# Nanobody substitutions at the interface with a TF-B3 domain protein

The target was a TF-B3 domain-containing protein from the plant subfamily Byttnerioideae, and the sequence used may cover just one domain of it.

Target sequence: MTLFSKPLTKSDVEKSLLIPTHSFNTLPLEEGQFFNMNVVDSAGNAWTFPCFIQQNNDEIKGPSVISVGWLKFLHNKDVRVGDTVFLYQISLDDNCTGTQFRIEVKRKIRLLGQDIWAAVDQ

Starting nanobody: QVQLVESGGGLVQPGGSLRLSCAASGFTLSDYFTIWVRQAPGKGPEWIAYITRGGRINRDDSTKGRFTISRDNAKNTLYLQMTSLKPEDTALYYCARDQDEDDPKEYRGPGTQVTVSS

Folding the sequences together gives this model.
């Protein structure tokens, strides 16, 4: 089930992916906290993203955001500004020790008067 | 002037093979994300395979084992090698590149018809 999606900004591609903390309403997340996000991409590769919870620097009174260190993932994929990231929480009914996520990145291509969504994270 | 022209389509029996070509002019293929898309009668367009600027190749799962994209930079030509063709592969096949920033123009060819019929 989809937790989060957005078109990627220049900062997301060059620095870190910013996710609003309210996208994760099932976890008690606090500003200043570090954690690791374990994700699986569309090709089946596993990734561990170091994450840090911080106040959004562009908004003095804005909600906290999760800063996701994902540059190794981006260098492995040919992701660019304007591509759309999708993050899903995987429901596990076994004895896993942590929450797993699935990540997809798609590119919108305008052709034949329609939008075609091509998977770019494979 | 940017131009893409597909060729190599035709009528083929199930299980047959075809190689589609896309000759590009007015730009260098390897500077762009380039893609093969098809549109069957009465259906929306669907992507088949692409090559990124960095040369990374990806294929949609539905044709992954049968269709192969490649690029010849010296000839500025994109290819789609199709094997084990099925009647459901009947469609107009287009090659395209991605748009430049802030340019709404579609950069694609007129398409080449592939018909798979027993």
């Amino acid at each position: 089930m989809t937790l989060f999606s957005k078109p990627l900004t220049k900062s997301d591609v060059e620095k870190s992916l910013l996710i609003p903390t309210h996208s994760f309403n099932t976890l008690p997340l606090e500003e200043g906290q570090f954690f690791n996000m374990n994700v699986v991409d569309s090709a089946g590769n596993a990734w561990t993203f170091p994450c840090f919870i911080q106040q959004n620097n562009d908004e003095i009174k804005g909600p906290s955001v999760i800063s996701v260190g994902w540059l190794k993932f981006l260098h492995n994929k040919d992701v660019r500004v304007g591509d759309t990231v999708f993050l899903y929480q995987i429901s596990l009914d076994d004895n896993c020790t942590g929450t797993q996520f699935r990540i997809e990145v798609k590119r919108k291509i305008r052709l034949l008067g329609q939008d075609i969504w091509a998977a770019v994270d494979q | 002037q940017v131009q893409l022209v597909e060729s190599g389509g035709g009528l083929v029996q199930p299980g047959g093979s075809l190689r589609l070509s896309c000759a590009a002019s007015g730009f260098t293929l390897s500077d762009y994300f380039t893609i093969w898309v098809r549109q069957a009668p009465g259906k929306g367009p669907e992507w088949i395979a692409y090559i990124t600027r960095g040369g990374r190749i990806n294929r949609d799962d539905s044709t992954k084992g049968r269709f192969t994209i490649s690029r010849d930079n010296a000839k500025n030509t994109l290819y789609l090698q199709m094997t084990s063709l099925k009647p459901e592969d009947t469609a107009l096949y287009y090659c395209a590149r991605d748009q430049d920033e802030d340019d709404p123009k579609e950069y694609r060819g007129p398409g080449t018809q592939v018909t798979v019929s027993s």

The site comprised the target's strands and loops from R107 to Q122, together with its loop from N76 to R80. Numbering is sequential along each chain and follows no antibody scheme. Residues belong to the nanobody unless labelled as the target's.

All structures and outcomes here were computed predictions, and real binding may differ. Each step was made on the current lead, the best design up to that point, and compared with it. Substitutions were carried forward only where stated.

## CDR2 and the base of CDR3

Step 1 made T52Y+R53K in CDR2, where T52 rested against target D78 and R53 only grazed it. Predicted affinity was essentially unchanged. Y52 hydrogen-bonded to the target backbone at A119, V120 and Q122, and K53 formed a salt bridge with target D78. The loss of N58's hydrogen bond to target Q122 may have offset these gains.

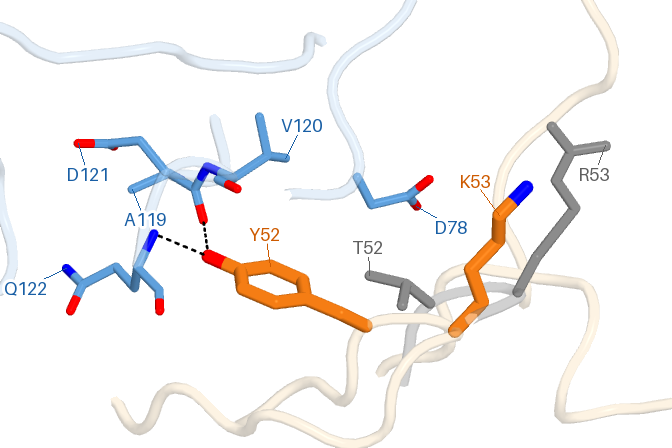
T52Y+R53K beside target D78, A119, V120 and Q122, with old side chains in gray, new ones in orange and target residues in blue. Dashes in these pictures mark polar contacts in a single prediction; a bond that most other predictions lack is treated as absent in the text.

Step 2, R53S+R56K, changed the same lightly engaged R53 along with R56, which bonded to the backbone of target V120 and Q122. The variant was predicted to bind better and became the current lead. S53 made no lasting contact, while K56 turned to the backbone of target K77. W47 gained contact with target A119, and N58 exchanged a bond to target Q122 for one to the target's V120 backbone. This rearrangement may have helped, though neither substitution was tested alone.

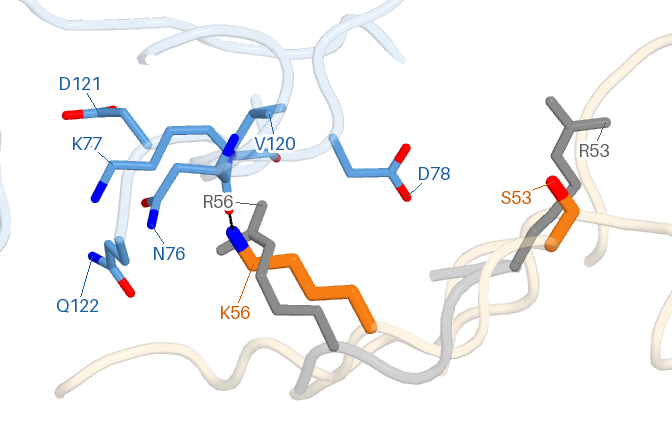
R53S+R56K with target N76 to D78 and V120 to Q122.

In step 3, G54S+D98E+Q99A replaced a glycine brushing target D78, an aspartate paired with target R80 and a glutamine just reaching target R110. The prediction hardly moved. S54 bonded to target D78, E98 kept the salt bridge, and A99 had no steady partner, so the chemistry was probably much the same overall.

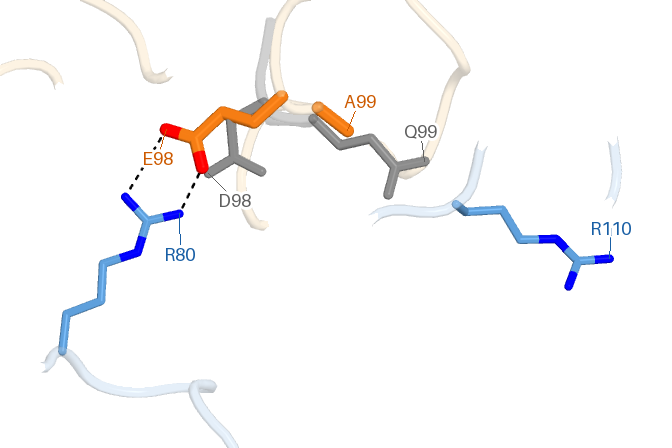
D98E+Q99A with target R80 and R110.

Step 4 combined K56Q+A96Y. K56 had contacted target K77, and A96 in CDR3 sat against target L111. Predicted affinity decreased sharply. The complex could not be modelled reliably, leaving the new contacts unknown, but a tyrosine plausibly needed more room than the alanine's position offered.

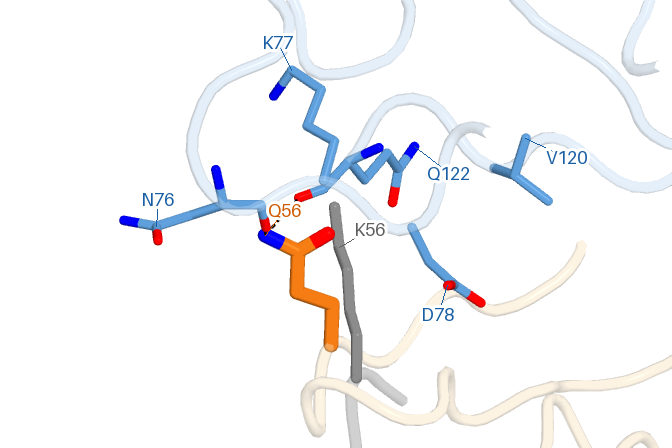
K56Q with target N76 to D78, V120 and Q122.

## CDR1, CDR2 and the target's C-terminal stretch

Step 5 was F33D+Y50N. F33 in CDR1 lay against target R107 and I109, while Y50 covered target A118 and A119 and bonded to the latter's backbone. Predicted affinity increased, making this the current lead. D33 formed salt bridges with target R80 and R107, and the smaller N50 preserved the backbone bond. I35 also reached target I109, and the G54 backbone bonded to target D78. Charge pairing and these neighbouring contacts probably outweighed the lost aromatic packing.

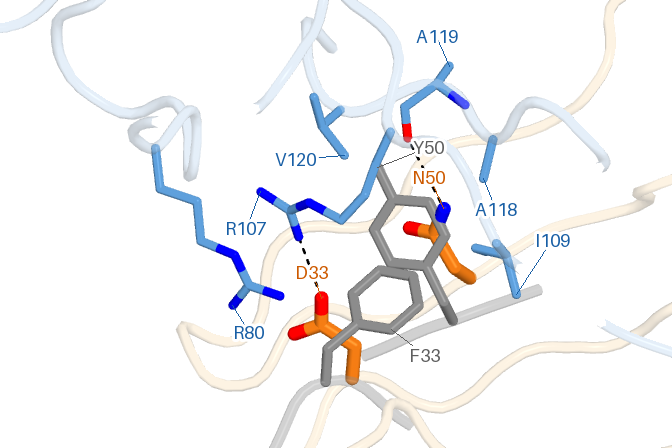
F33D+Y50N with target R80, R107, I109, A118 and A119.

G55E+R59F, in step 6, altered a glycine that skimmed target D78 and an arginine whose backbone bonded to target Q122. This design was predicted to bind worse. F59 kept that bond and E55 found no stable partner, so the contacts did not explain the result. An acid near target D78, or a less flexible loop, may have been unfavourable.

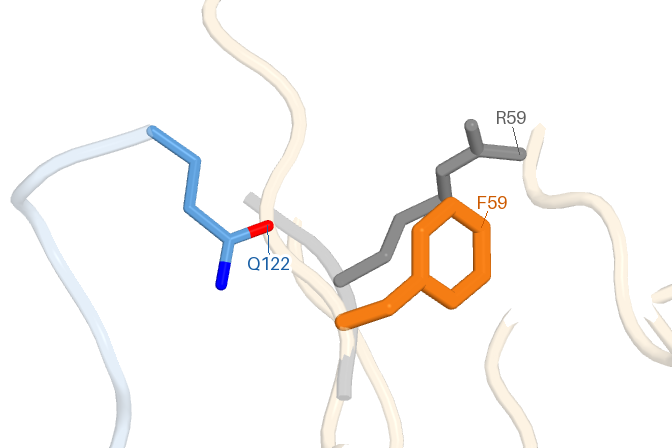
R59F beside target Q122.

Step 7 restored two starting residues with N50Y+K56R. In the current lead, N50 and K56 bonded to the target backbone at A119 and N76, respectively. Predicted binding stayed about level. Both bonds survived, Y50 met target A118, and R56 also reached target Q122. These gains were perhaps cancelled as I35 let go of target I109 and T52 of target D78.

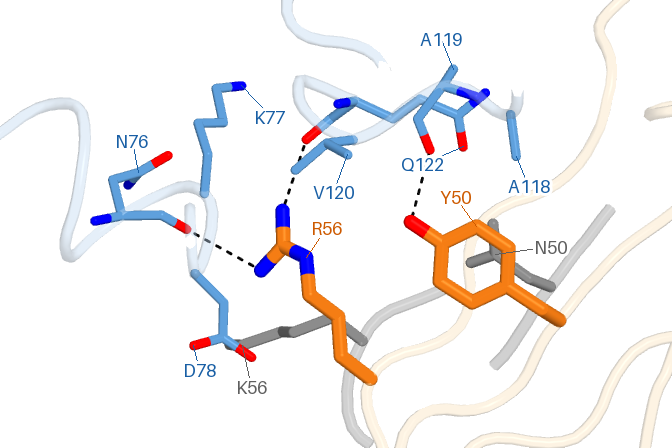
N50Y+K56R with target N76, K77, A118, A119 and Q122.

Step 8 introduced T52Y+R59Q, where T52 hydrogen-bonded to target D78 and the R59 backbone to target Q122. The result was a decrease in predicted affinity. Q59 kept its bond, and Y52 bonded to the backbone of target A119, but N50 lost its own bond there and G54 lost its bond to target D78. The large ring seemed to compete with its neighbours.

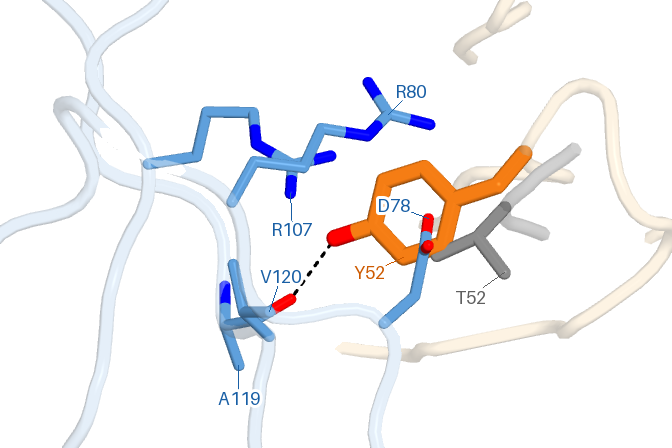
T52Y with target D78, R107 and A119.

## CDR3 and the target's leucine turn

Step 9, D33N+D98T+E106K, replaced three acids. D33 had paired with target R80 and R107, D98 lightly touched target R80, and E106 lay on target L111 while bonding to the backbone of target L112. The variant was predicted to bind worse. N33 scarcely reached target R107, and neither T98 nor K106 held a contact. A more positive surface probably suited this arginine-rich site poorly.

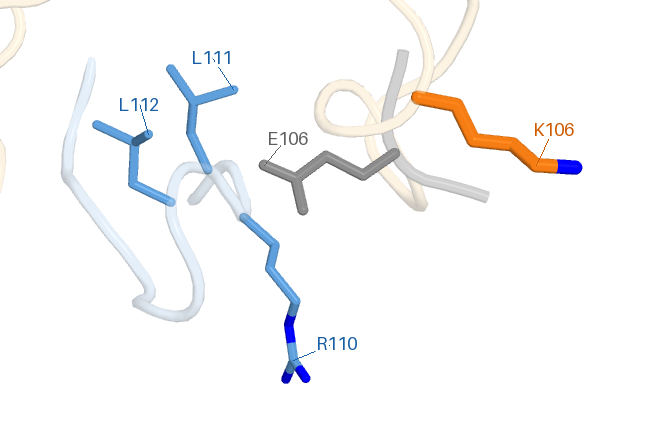
E106K with target R110, L111 and L112.

In step 10, K56Q+E106M changed the residues bonded to the target backbone at N76 and L112. Predicted affinity fell. Q56 shifted to target V120 and Q122, while M106 nestled against target I109 and L111. The new contacts apparently did not make up for the two original hydrogen bonds.

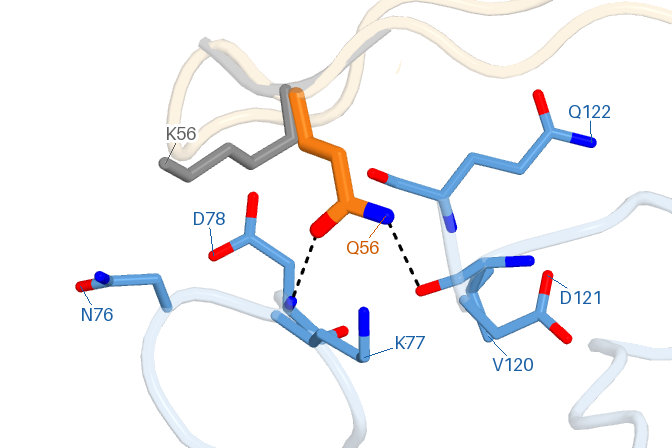
K56Q with target N76, V120 and Q122.

## The target's strand face and adjoining loops

Step 11 made D33W+N50Y+G54S. D33 had bridged the two target arginines, N50 bonded to target A119, and the G54 backbone to target D78. Binding was predicted to be worse. W33 leaned on target R107 and I109, Y50 kept the backbone bond, and S54 bonded to target D78. The likely costs were the salt bridges, I35's contact with target I109 and K56's bond to target N76.

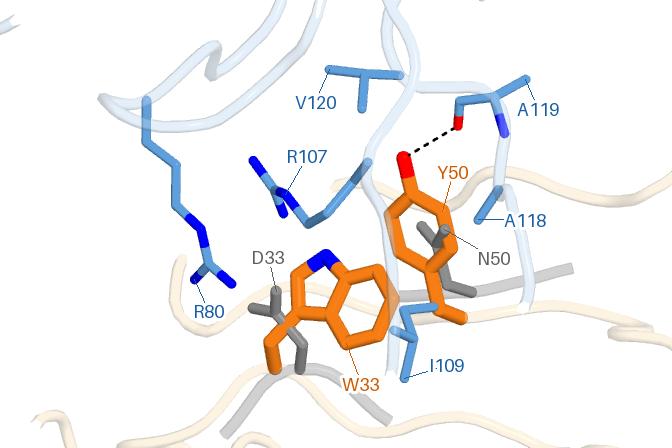
D33W+N50Y with target R80, R107, I109, A118 and A119.

Step 12, D33W+G54D+I57H, revisited D33 and G54 and added I57, which lay at the edge of target Q122. Here predicted affinity decreased. W33 covered target R107, I109 and A118, H57 stayed peripheral, and D54 had no steady contact. T52 also lost its bond to target D78, suggesting that a second acid there disturbed the loop, although the tryptophan may have contributed.

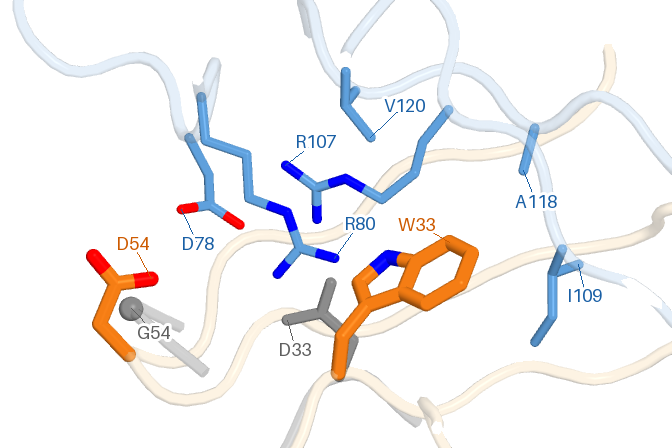
D33W+G54D with target D78, R107, I109 and A118.

For step 13, I35V+A96F changed residues that touched target I109 and L111, respectively. The design was predicted to bind far worse. V35 fell out of contact, and although F96 met target L111 and L112, V37 lost target L111, D33 its salt bridge to target R107, and N50 its bond to target A119. As in step 4, a large ring at position 96 probably prevented the surfaces from seating closely.

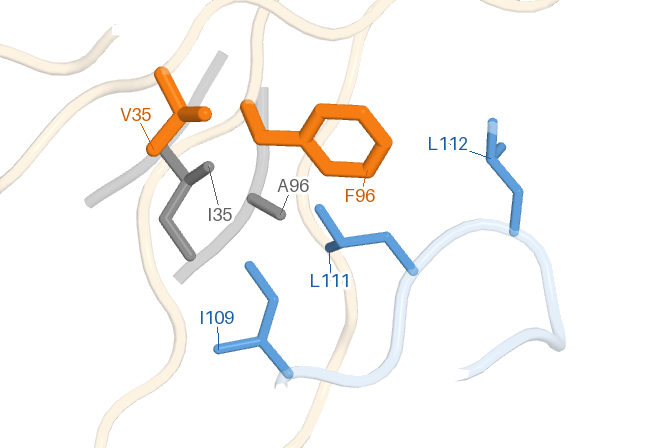
I35V+A96F with target I109, L111 and L112.

Step 14 applied K56H+I57Q to the lysine bonded to target N76 and the isoleucine grazing target Q122. Predicted affinity went down. H56 moved to target Q122, Q57 remained marginal, and G54 lost its bond to target D78. Together with step 10, this suggested that a long, basic side chain at position 56 held the target's N76 loop better.

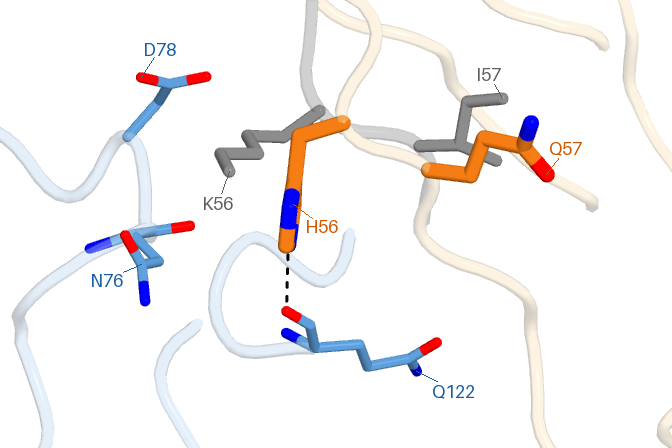
K56H+I57Q with target N76, D78 and Q122.

Step 15 was D33F+K56R+D98E. D33 had paired with target R80 and R107, K56 bonded to target N76, and D98 only just reached target R80. The combination was predicted to bind better and became the current lead. F33 packed against target R107, I109, A118 and V120, R56 bonded to the target backbone at both N76 and Q122, and E98 formed a salt bridge with target R80. The longer acid plausibly took over charge pairing and freed position 33 for packing. K56R and D98E had each appeared in a neutral step, so the benefit may have depended on the combination.

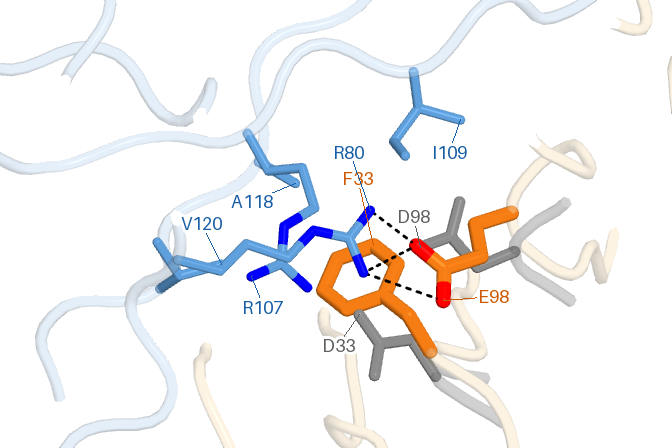
D33F+D98E with target R80, R107, I109, A118 and V120.

In step 16, N50R+E98D replaced the partners of the target's A119 backbone and R80 side chain. A large decrease in predicted affinity followed. R50 kept the backbone bond but sat close to target R107, and D98 paired with that arginine instead of target R80. F33 lost target I109, A118 and V120. Since earlier leads had carried D98, the charge and bulk of R50 were the likelier cause.

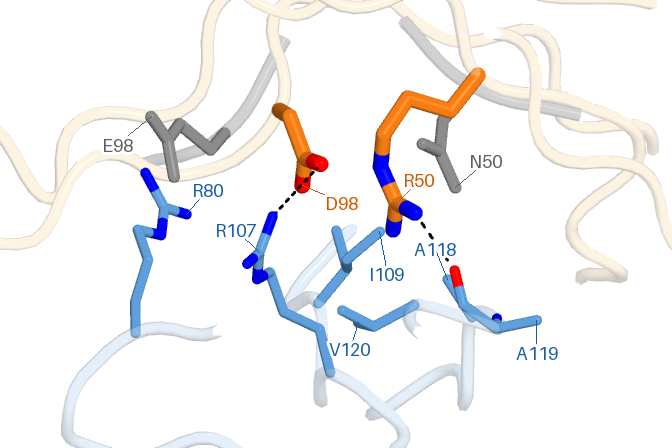
N50R+E98D with target R80, R107 and A119.

Step 17 made T52Q+N58H. T52 had bonded to target D78, and N58 to the target backbone at A119, D121 and Q122. This pair was predicted to bind worse. Q52 touched target D78 without a hydrogen bond, G54 lost its bond there, and H58 bonded only to target Q122. The shorter polar side chains probably fitted the hydrogen-bond geometry better.

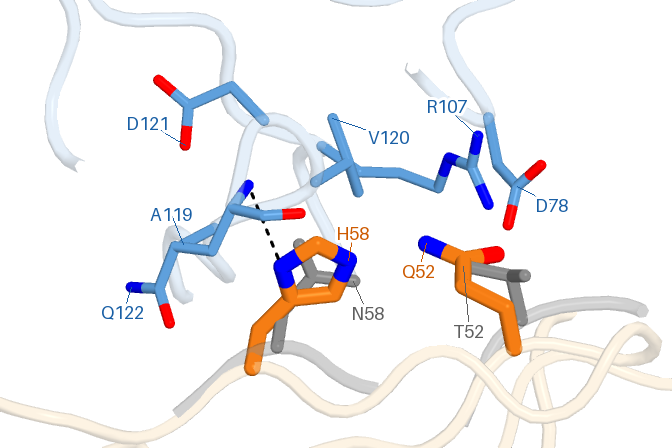
T52Q+N58H with target D78 and A119 to Q122.

## The whole interface

The best design came from step 15 and differed from the start by Y50N+R53S+D98E, with F33 and R56 restored. It was predicted to bind far better than the starting nanobody, and its interface was modelled with confidence.

Final sequence: QVQLVESGGGLVQPGGSLRLSCAASGFTLSDYFTIWVRQAPGKGPEWIANITSGGRINRDDSTKGRFTISRDNAKNTLYLQMTSLKPEDTALYYCAREQDEDDPKEYRGPGTQVTVSS

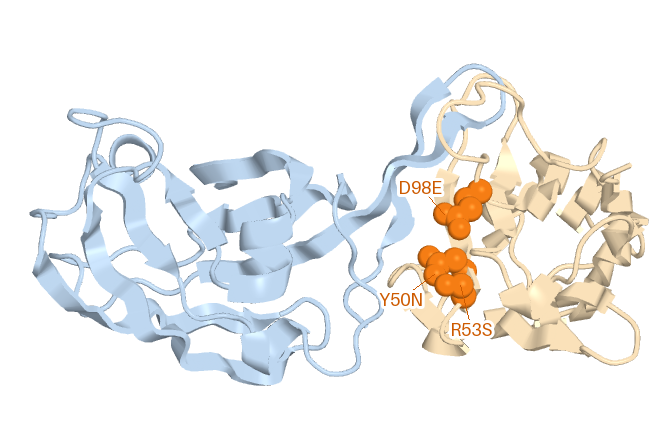
The final complex, with the target in pale blue, the nanobody in pale orange and side chains that differ from the start as orange spheres.

The predictions favoured a binder that cradled target L111, L112 and I116 with V37, P45, Y94 and a small A96, while E106 bonded to the backbone of the target's turn. On the strand face, they preferred phenylalanine at position 33 when glutamate at 98 paired with target R80, with aspartate at 33 as a workable alternative. In CDR2, they favoured compact N50 and N58 along the target's C-terminal backbone, T52 and G54 beside target D78, and arginine or lysine at 56.

The changes to avoid, all judged in combination with others, were above all an aromatic ring at 96 and arginine at 50. Predicted affinity also decreased in designs with tryptophan at 33, an acid at 54 or 55, or a replacement for E106.